# Fitting an antibody to a surface of mixed chemistry

How does an antibody cover exposed hydrocarbon while accommodating the charges beside it? Our site, on the ribosomal subunit interface protein from Candidatus Woesearchaeota, mixes isoleucine and valine with acidic and basic side chains. Burying the nonpolar groups is generally favorable, but taking water away from a charge has a cost.

Target sequence: MMIHMEQIKIIGIKELDDKEVETVNRLAKEYYGKIQRAIKNLTSVVMHIKSYEKTGNRKKYSVSLKVVAPTRTFDSKAAEWELAKALHMAFNKVERMIEHRFHD

Starting antibody Fv: VH: EVQLVQSGAEVKKPGASVKVSCKASGYTFTDYIMHWVRQAPGQGLEWIGYIDLDNLKTTYRRKFQGRVTMTADTSTSTVYMELSSLRSEDTAVYYCARDYFVVLNSHPLAYWGQGTLVTVSS VL: DVQVTQSPSSLSASVGDRVTITCRSSQSFVNSNGADALSWYLHKPGKAPQLLIYEAWSRMSGVPDRFSGSGSGTDFTLTISSLQPEDFATYYCQQSDPNSVTFGQGTKVEIK

The predicted pose of the binder on its target:
């Protein structure tokens, strides 16, 4: 099945290293597919990834999501010391909002 | 660690076919597009095409349409490129190369196999 | 078909020199992020090509900061601020759209 035009924007990807990009690649594909199946006529998904150097050169990640459908927008934000966890939490929040909206 | 390991060198006669393999490891094989690129002696890099391992869709450069076939075996994480009706001009090093992105369609080729020399000689 | 032209075709330089290579494509492609689909590679005989820069400006992990990319649209530049002995190689730009990849003809950087 051919994927219809790219509807996902990932702001901040160029600030990530190779392993972080691999994490984004895997999780964005997984979750975008779930959201696309859950929302009829999905308009766009915008992900904004920021990283902040904190104590001891360890990075904290902030992930913001905006999922746009014809009549609604779903927004989430998560901040974690692990990029994968921040991604999971941000997407899971949006998924729960979508599920609540369409599946009582 | 991403690794792409290609099959060994081949010597072929004009008119024959060659099938080069590229075994991938260190990542989720079916998430990515795999490209094939060649370099003939004294020439630049030349893109041949790609296979999208998620849906097995192939896209070939027009020059190679009808002579190239890309396939995959997901159970072994291996991509194959077969080039038929070989000519001396097909003598080159053939590389598999994995796309850096999944959801962004800019196709930077971040990971490369070691190359496979295919020599076509009378 | 997309045409991608590099200049110069070759150049001679000394260690420590600033080197500039240009890449011009016949069309522009911007991905869903709004980034130019333009990459730069280093290639040495007997080795696989190495991705240096993606999305015109973004340096790959482990690539020294003397390498920088610039430009947008159809005109792009790779700059090596202070050439090192390991930088003598052939450089390629690569422009893509969703269904194709086109390499420039290459620029050979040789020791003077």
């Amino acid at each position: 099945m051919m994927i219809h035009m790219e509807q996902i924007k990932i702001i901040g990807i160029k600030e990530l290293d190779d392993k972080e990009v691999e994490t984004v690649n895997r999780l964005a594909k997984e979750y975008y597919g779930k959201i696309q199946r859950a929302i009829k006529n999905l308009t766009s998904v915008v992900m904004h990834i920021k990283s902040y150097e904190k104590t001891g050169n360890r990075k904290k990640y902030s992930v913001s999501l905006k999922v746009v459908a014809p009549t609604r927008t779903f927004d989430s934000k998560a901040a974690e010391w692990e990029l994968a966890k921040a991604l999971h939490m941000a997407f899971n929040k949006v998924e729960r909002m979508i599920e609540h909206r369409f599946h009582d | 660690e991403v690794q792409l390991v290609q099959s060994g060198a081949e010597v072929k006669k004009p008119g024959a076919s060659v099938k080069v393999s590229c075994k991938a490891s260190g990542y989720t094989f079916t998430d990515y597009i795999m490209h094939w690129v060649r370099q003939a002696p004294g020439q630049g890099l030349e893109w041949i095409g790609y296979i999208d391992l998620d849906n097995l869709k192939t896209t070939y450069r027009r020059k190679f349409q009808g002579r190239v076939t890309m396939t995959a075996d997901t159970s072994t994480s291996t991509v194959y490129m077969e080039l038929s009706s070989l000519r001396s001009e097909d003598t080159a090093v053939y590389y598999c190369a994995r796309d850096y992105f999944v959801v962004l369609n800019s196709h930077p080729l971040a990971y490369w196999g070691q190359g496979t020399l295919v020599t076509v000689s009378s | 078909d997309v045409q991608v032209t590099q200049s110069p075709s070759s150049l001679s330089a000394s260690v420590g020199d600033r080197v500039t290579i240009t890449c011009r494509s016949s069309q522009s492609f911007v991905n869903s992020n709004g980034a130019d689909a333009l990459s730069w590679y280093l290639h040495k005989p007997g080795k696989a090509p190495q991705l240096l820069i993606y999305e015109a400006w973004s340096r790959m992990s482990g690539v020294p900061d003397r390498f920088s990319g610039s430009g947008s649209g159809t005109d792009f530049t790779l700059t090596i601020s202070s050439l090192q002995p390991e930088d003598f190689a052939t450089y390629y730009c690569q422009q893509s759209d969703p269904n194709s990849v086109t390499f420039g003809q290459g620029t050979k950087v040789e020791i003077k």

All structures and binding outcomes here come from computation, and none from laboratory measurement. Numbering runs sequentially along each chain and follows no antibody scheme. Binder residues are marked heavy or light, and all others belong to the target. Each step modifies the current lead, initially the starting antibody, and is judged against it.

## 1. Heavy Y100F

Heavy Tyr100, in CDR-H3, hydrogen-bonds to Asp18 and lies against Asp18 and Val21, with a backbone hydrogen bond to Asn25. What does heavy Y100F do to affinity?

Prediction: Affinity falls sharply.

No reliable bound arrangement emerges. Phenylalanine lacks only the hydroxyl, which suggests that the bond to Asp18 matters.

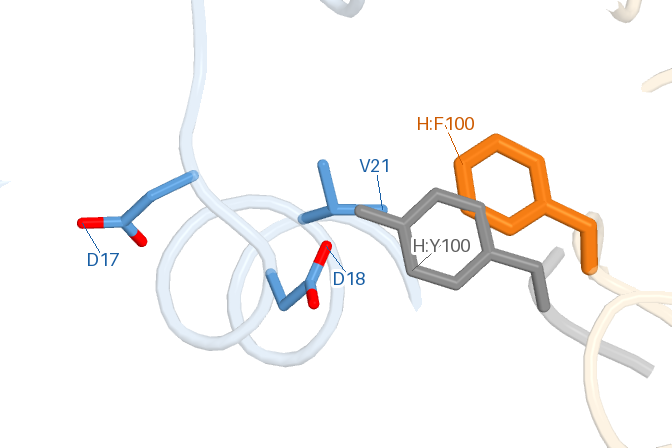
Heavy Y100F, with the old side chain gray, the new one orange, and target Asp17, Asp18 and Val21 blue. Dashes in these pictures mark polar contacts in a single prediction; only those that persist from model to model count as bonds in the text.

## 2. Heavy D31Q + heavy Y32N + light S58E

In CDR-H1, heavy Asp31 touches Lys29, and heavy Tyr32 hydrogen-bonds to Glu22 and Asn25. Light Ser58, in CDR-L2, grazes Lys14. Do these changes strengthen binding?

Prediction: No, binding gets much weaker.

The complex is too uncertain to interpret. Asparagine may be too short to replace the tyrosine, but no change is isolated here.

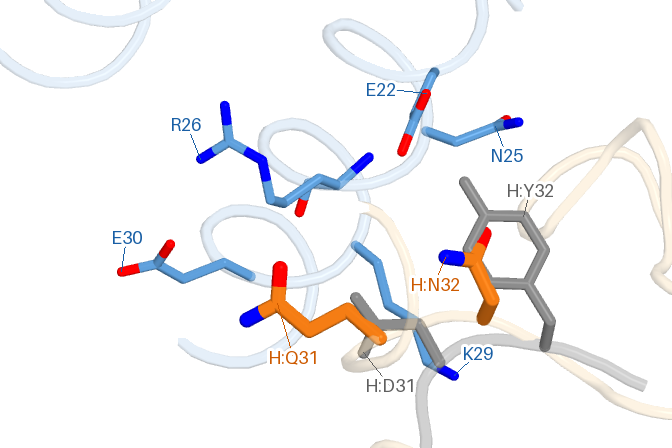
Heavy D31Q + heavy Y32N beside target Glu22, Asn25 and Lys29.

## 3. Heavy F101S

Heavy Phe101, in CDR-H3, rests on Ile13 and Val21. Would we regret ordering serine here?

Prediction: Probably, as binding becomes far worse.

The antibody cannot be placed with confidence. A small polar side chain presumably leaves this hydrophobic patch poorly covered.

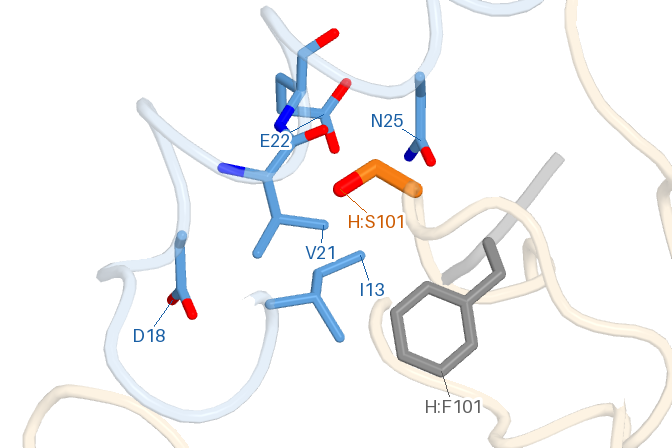
Heavy F101S, overlaid on the earlier design's pose, near target Ile13 and Val21.

## 4. Light W57T

Light Trp57, in CDR-L2, makes no lasting contact with the target. How does threonine here affect complex formation?

Prediction: Complex formation is strongly favored, and this variant becomes the current lead.

Threonine makes no steady contact either, so contacts do not explain the gain. Perhaps removing the bulky ring lets neighboring loops settle.

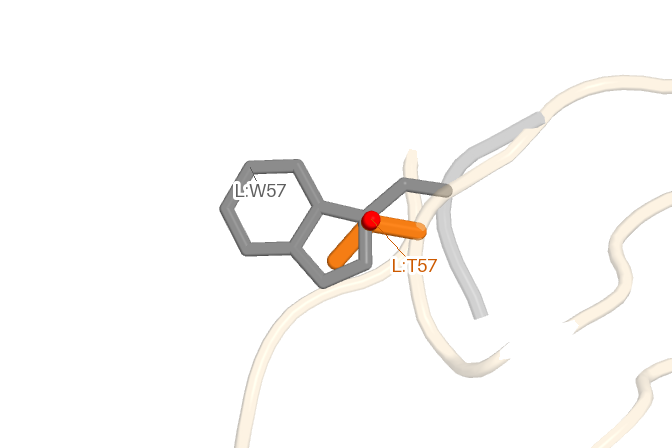
Light W57T, with no target residue near enough to draw.

## 5. Heavy D54I

Heavy Asp54, in CDR-H2, forms a salt bridge with Lys29. What happens to affinity with isoleucine in its place?

Prediction: Affinity decreases.

Isoleucine leans against Lys29, and heavy Asp31 picks up a salt bridge to that lysine. Apparently these do not make up for the original charge pair.

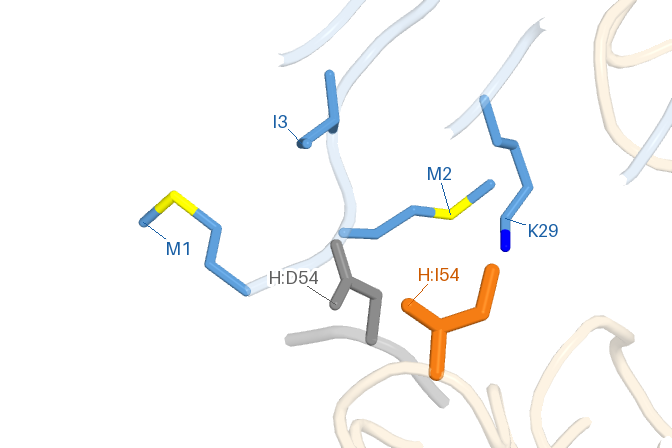
Heavy D54I with target Met1, Met2, Ile3 and Lys29.

## 6. Heavy D31Y + heavy V102L + light N33Y

Heavy Asp31 now only brushes Arg26 and Lys29. Heavy Val102 touches Lys29 and makes a backbone hydrogen bond to Asn25, while light Asn33, in CDR-L1, bonds to the backbone of Ile10. Do larger side chains tighten binding?

Prediction: No, binding weakens greatly.

No dependable structure results. Losing the bond to Ile10 is one possible cause, and crowding is another.

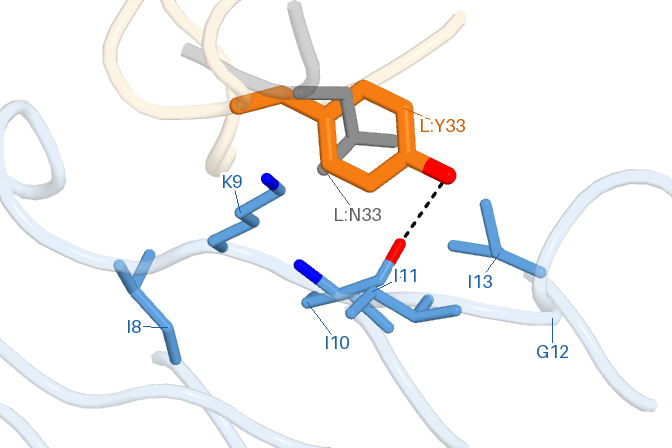
Light N33Y beside target residues Ile8 through Ile13.

## 7. Heavy F101Y + heavy V102I + heavy H107N

Heavy Phe101 covers Ile13 and Val21, heavy Val102 meets Asn25 and Lys29, and heavy His107 has no steady target partner. Is this CDR-H3 variant an order we would regret?

Prediction: Probably, since binding gets worse.

Tyrosine and isoleucine keep the old contacts, and asparagine finds no steady one. Light Glu55 gains a salt bridge to Lys14, while light Ser32 loses its hydrogen bond to the Ile8 backbone. That loss may contribute, though we cannot assign it to one change.

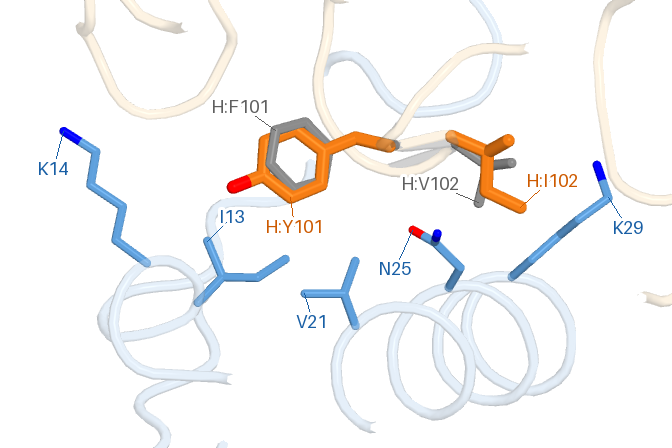
Heavy F101Y + heavy V102I with target Ile13, Val21, Asn25 and Lys29.

## 8. Heavy Y100F + light N33L

Heavy Tyr100 hydrogen-bonds to Asp18, and light Asn33 to the backbone of Ile10. How does the complex fare with nonpolar replacements?

Prediction: Its formation is strongly disfavored.

The bound geometry is unresolved. Neither new side chain can hydrogen-bond, a plausible cause, and heavy Y100F is already costly alone in step 1.

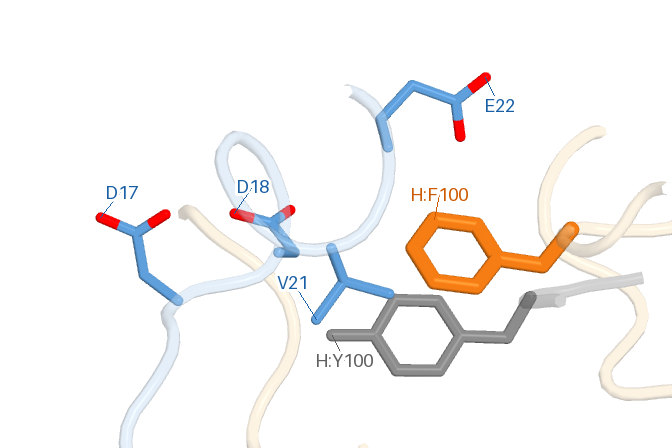
Heavy Y100F near target Asp17, Asp18, Val21 and Glu22.

## 9. Heavy D31R + heavy D54M + heavy V102H

These positions surround Lys29: heavy Asp31 skims it, heavy Asp54 pairs with its charge, and heavy Val102 sits against it. How does affinity respond to changing them together?

Prediction: Affinity drops steeply.

There is no trustworthy complex to inspect. Removing two acids and adding an arginine probably makes this region inhospitable to lysine.

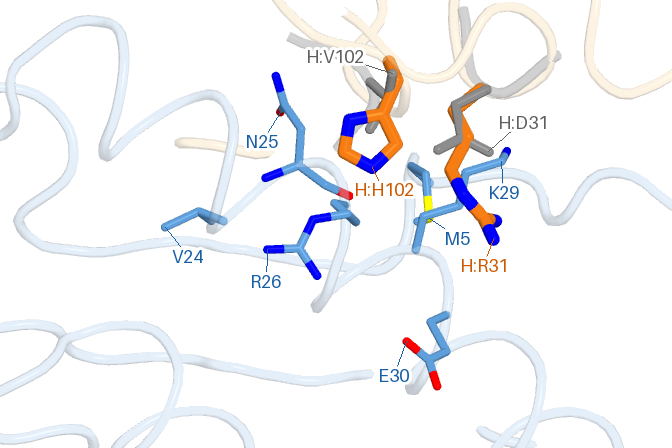
Heavy D31R + heavy V102H, superposed on the earlier design's pose, near target Asn25, Arg26 and Lys29.

## 10. Heavy N55F

Heavy Asn55, in CDR-H2, only just reaches Met2. Does phenylalanine strengthen binding?

Prediction: No, binding is far weaker.

The antibody finds no convincing placement. Such a faint original contact does not explain the loss, although the loop itself may tolerate a large ring poorly.

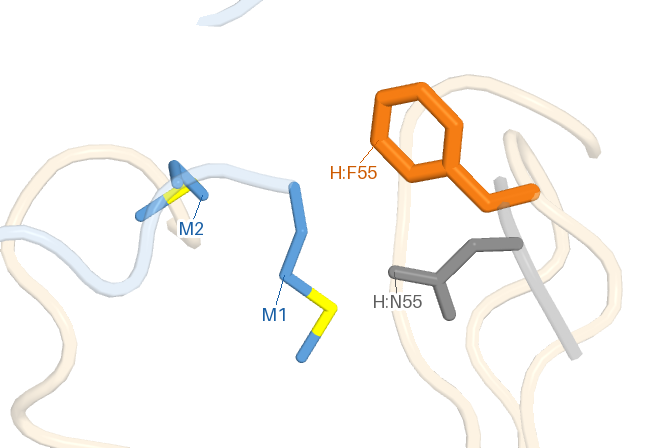
Heavy N55F beside target Met1 and Met2.

## 11. Heavy Y32R + heavy Y100S + heavy N105Y

Heavy Tyr32 rests on Asn25, heavy Tyr100 engages Asp18 and Val21, and heavy Asn105 grazes Glu6. Would we be sorry to order this combination?

Prediction: Probably, because binding deteriorates badly.

New contacts cannot be read reliably. Taking both tyrosines off the target's helix is a likely cause, but the changes are not separated.

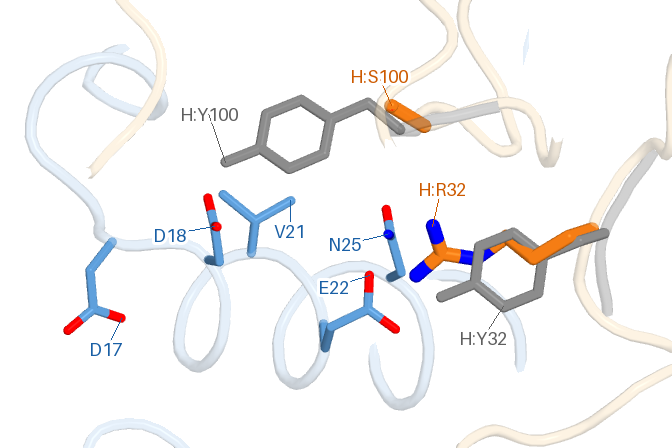
Heavy Y32R + heavy Y100S, laid onto the earlier design's pose, with target Asp18, Val21 and Asn25.

## 12. Heavy D54M + light S58N

Heavy Asp54 pairs with Lys29, while light Ser58 makes glancing contact with Lys14. What do these changes mean for complex formation?

Prediction: Complex formation is disfavored.

Methionine lies against Lys29 and asparagine against Lys14, but the salt bridge is gone, as is the bond from light Ser32 to Ile8. As in step 5, nonpolar contact seems a poor substitute for charge.

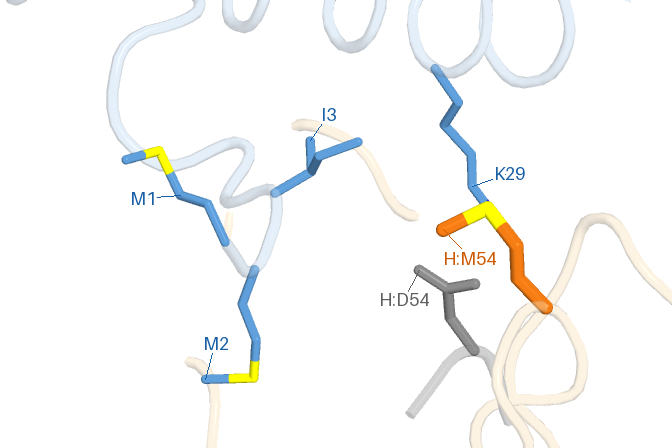
Heavy D54M with target Met1, Met2, Ile3 and Lys29.

## 13. Heavy Y32K + heavy Y100K + light S32L

Heavy Tyr32 touches Asn25, and heavy Tyr100 meets Asp18 and Val21. Light Ser32 contacts Glu6 and hydrogen-bonds to the Ile8 backbone. Which way does affinity move?

Prediction: It decreases by a large margin.

No clear binding mode appears. The changes probably disturb contacts with both helix and strand, in unknown proportion.

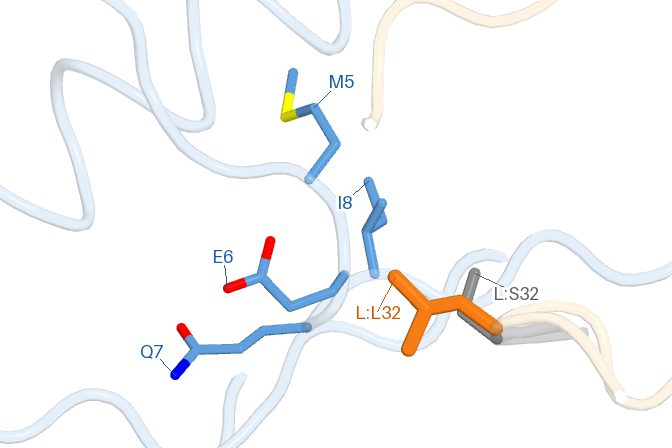
Light S32L, overlaid on the earlier design's pose, beside target Met5 through Ile8.

## 14. Heavy R98M + light S61L

Heavy Arg98, at the base of CDR-H3, forms a salt bridge with Glu22, and light Ser61 brushes Asp18. Does this pair of changes improve binding?

Prediction: No, it weakens binding severely.

The docking is uncertain. Methionine cannot pair with the charge of Glu22, making it the likelier culprit, though neither change is tested alone.

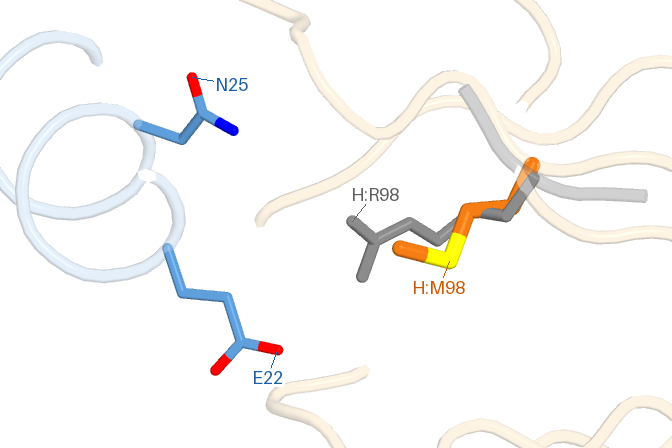
Heavy R98M near target Glu22 and Asn25.

## 15. Light N33D

Light Asn33 sits against Ile10 and hydrogen-bonds to its backbone. Would we regret ordering aspartate instead?

Prediction: Probably, as binding is much worse.

No credible pose emerges. Aspartate keeps the shape but trades a hydrogen-bond donor for a negative charge, suggesting that this strand needs a neutral donor.

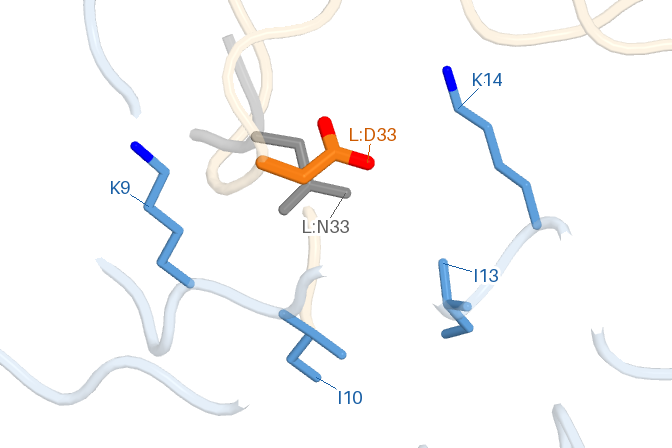
Light N33D with target Lys9, Ile10, Ile13 and Lys14.

## 16. Heavy Y100R

Heavy Tyr100 hydrogen-bonds to Asp18 and covers both it and Val21. How does arginine affect complex formation?

Prediction: The complex is less favored.

Arginine forms a salt bridge with Asp18 and still touches Val21. Keeping a polar link may explain why it costs less than phenylalanine, although tyrosine seems to fit better.

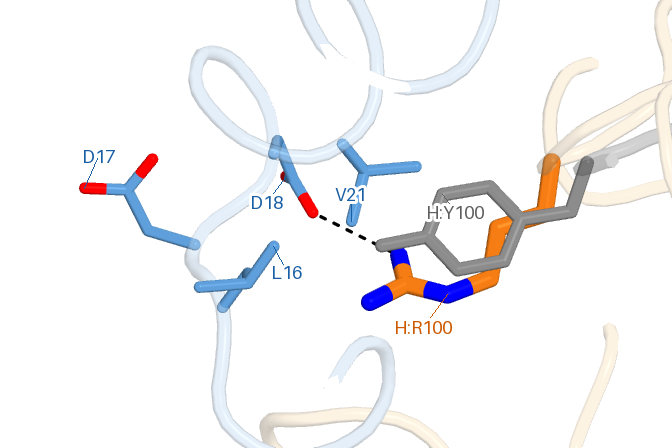
Heavy Y100R beside target Leu16, Asp17, Asp18 and Val21.

## 17. Heavy T30Q + light A35D

Heavy Thr30 scarcely reaches Lys29, and light Ala35, in CDR-L1, has no stable target contact. What is the effect on affinity?

Prediction: Affinity increases, and both changes join the current lead.

Glutamine remains marginal, but light Asp35 and light Glu55 both gain salt bridges to Lys14, and heavy Phe101 adds contact with Asn25. Pairing Lys14 is the likeliest benefit, though the changes are not tested separately.

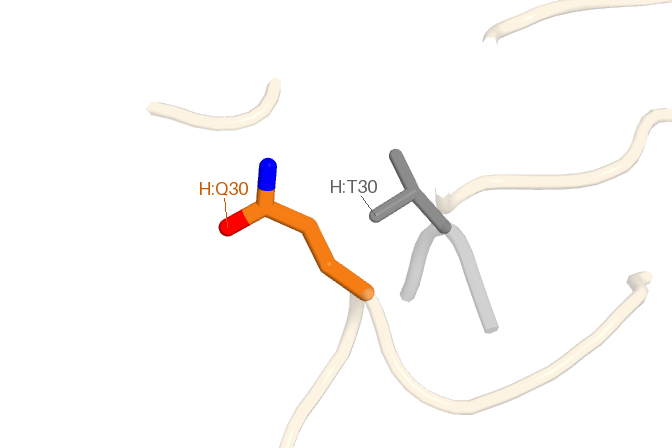
Heavy T30Q, with no target residue close enough to show.

## 18. Heavy L104F + light T57N + light M60R

Heavy Leu104, in CDR-H3, rests on Ile10 and Ile13. Light Thr57 and light Met60, in CDR-L2, lack steady target partners. Do these changes strengthen binding?

Prediction: Yes, binding strengthens, and all three are kept.

Phenylalanine covers the same isoleucines, asparagine grazes Lys14, and arginine forms a salt bridge with Asp18. Heavy Tyr32 regains hydrogen bonds to Glu22 and Asn25, heavy Asp31 shifts from Asn25 and Arg26 to Lys29, and heavy Phe101 leaves Asn25. The new charge pair and larger ring may both help, but neither is isolated.

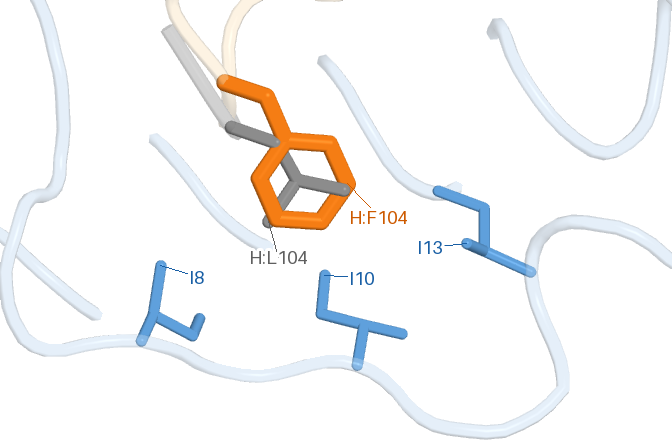
Heavy L104F with target Ile8, Ile10 and Ile13.

## What this target wants

The best design is that of step 18, predicted to bind far better than the start. It carries heavy T30Q + heavy L104F + light A35D + light W57N + light M60R.

Final sequence: VH: EVQLVQSGAEVKKPGASVKVSCKASGYTFQDYIMHWVRQAPGQGLEWIGYIDLDNLKTTYRRKFQGRVTMTADTSTSTVYMELSSLRSEDTAVYYCARDYFVVFNSHPLAYWGQGTLVTVSS VL: DVQVTQSPSSLSASVGDRVTITCRSSQSFVNSNGDDALSWYLHKPGKAPQLLIYEANSRRSGVPDRFSGSGSGTDFTLTISSLQPEDFATYYCQQSDPNSVTFGQGTKVEIK

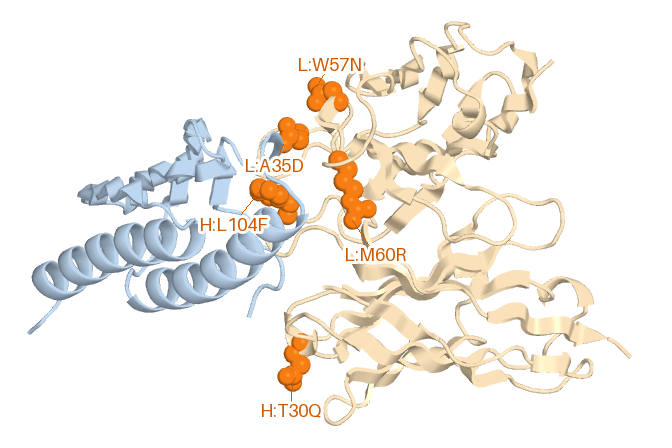
The whole final complex, with the target pale blue, the binder pale orange, and side chains that differ from the start as orange spheres.

The predictions favor a hydrophobic CDR-H3 center, with heavy Phe101, heavy Val103 and heavy Phe104 together covering Ile10, Ile13 and Val21. Along the helix, they favor rings that also hydrogen-bond: heavy Tyr100 for Asp18 and, less certainly, heavy Tyr32 for Glu22 and Asn25. Along the strand, small neutral polar side chains, light Ser32 and light Asn33, meet the backbone of Ile8 and Ile10.

Around this center, the favored design pairs opposite charges: heavy Asp54 with Lys29, heavy Arg98 with Glu22, light Asp35 with Lys14, and light Arg60 with Asp18. Only the first pairing is tested by a lone change.

The predictions argue against bulky rings at light position 57 and heavy position 55, an acid at light position 33, a small polar residue at heavy position 101, and trading a salt bridge or hydrogen bond for nonpolar contact.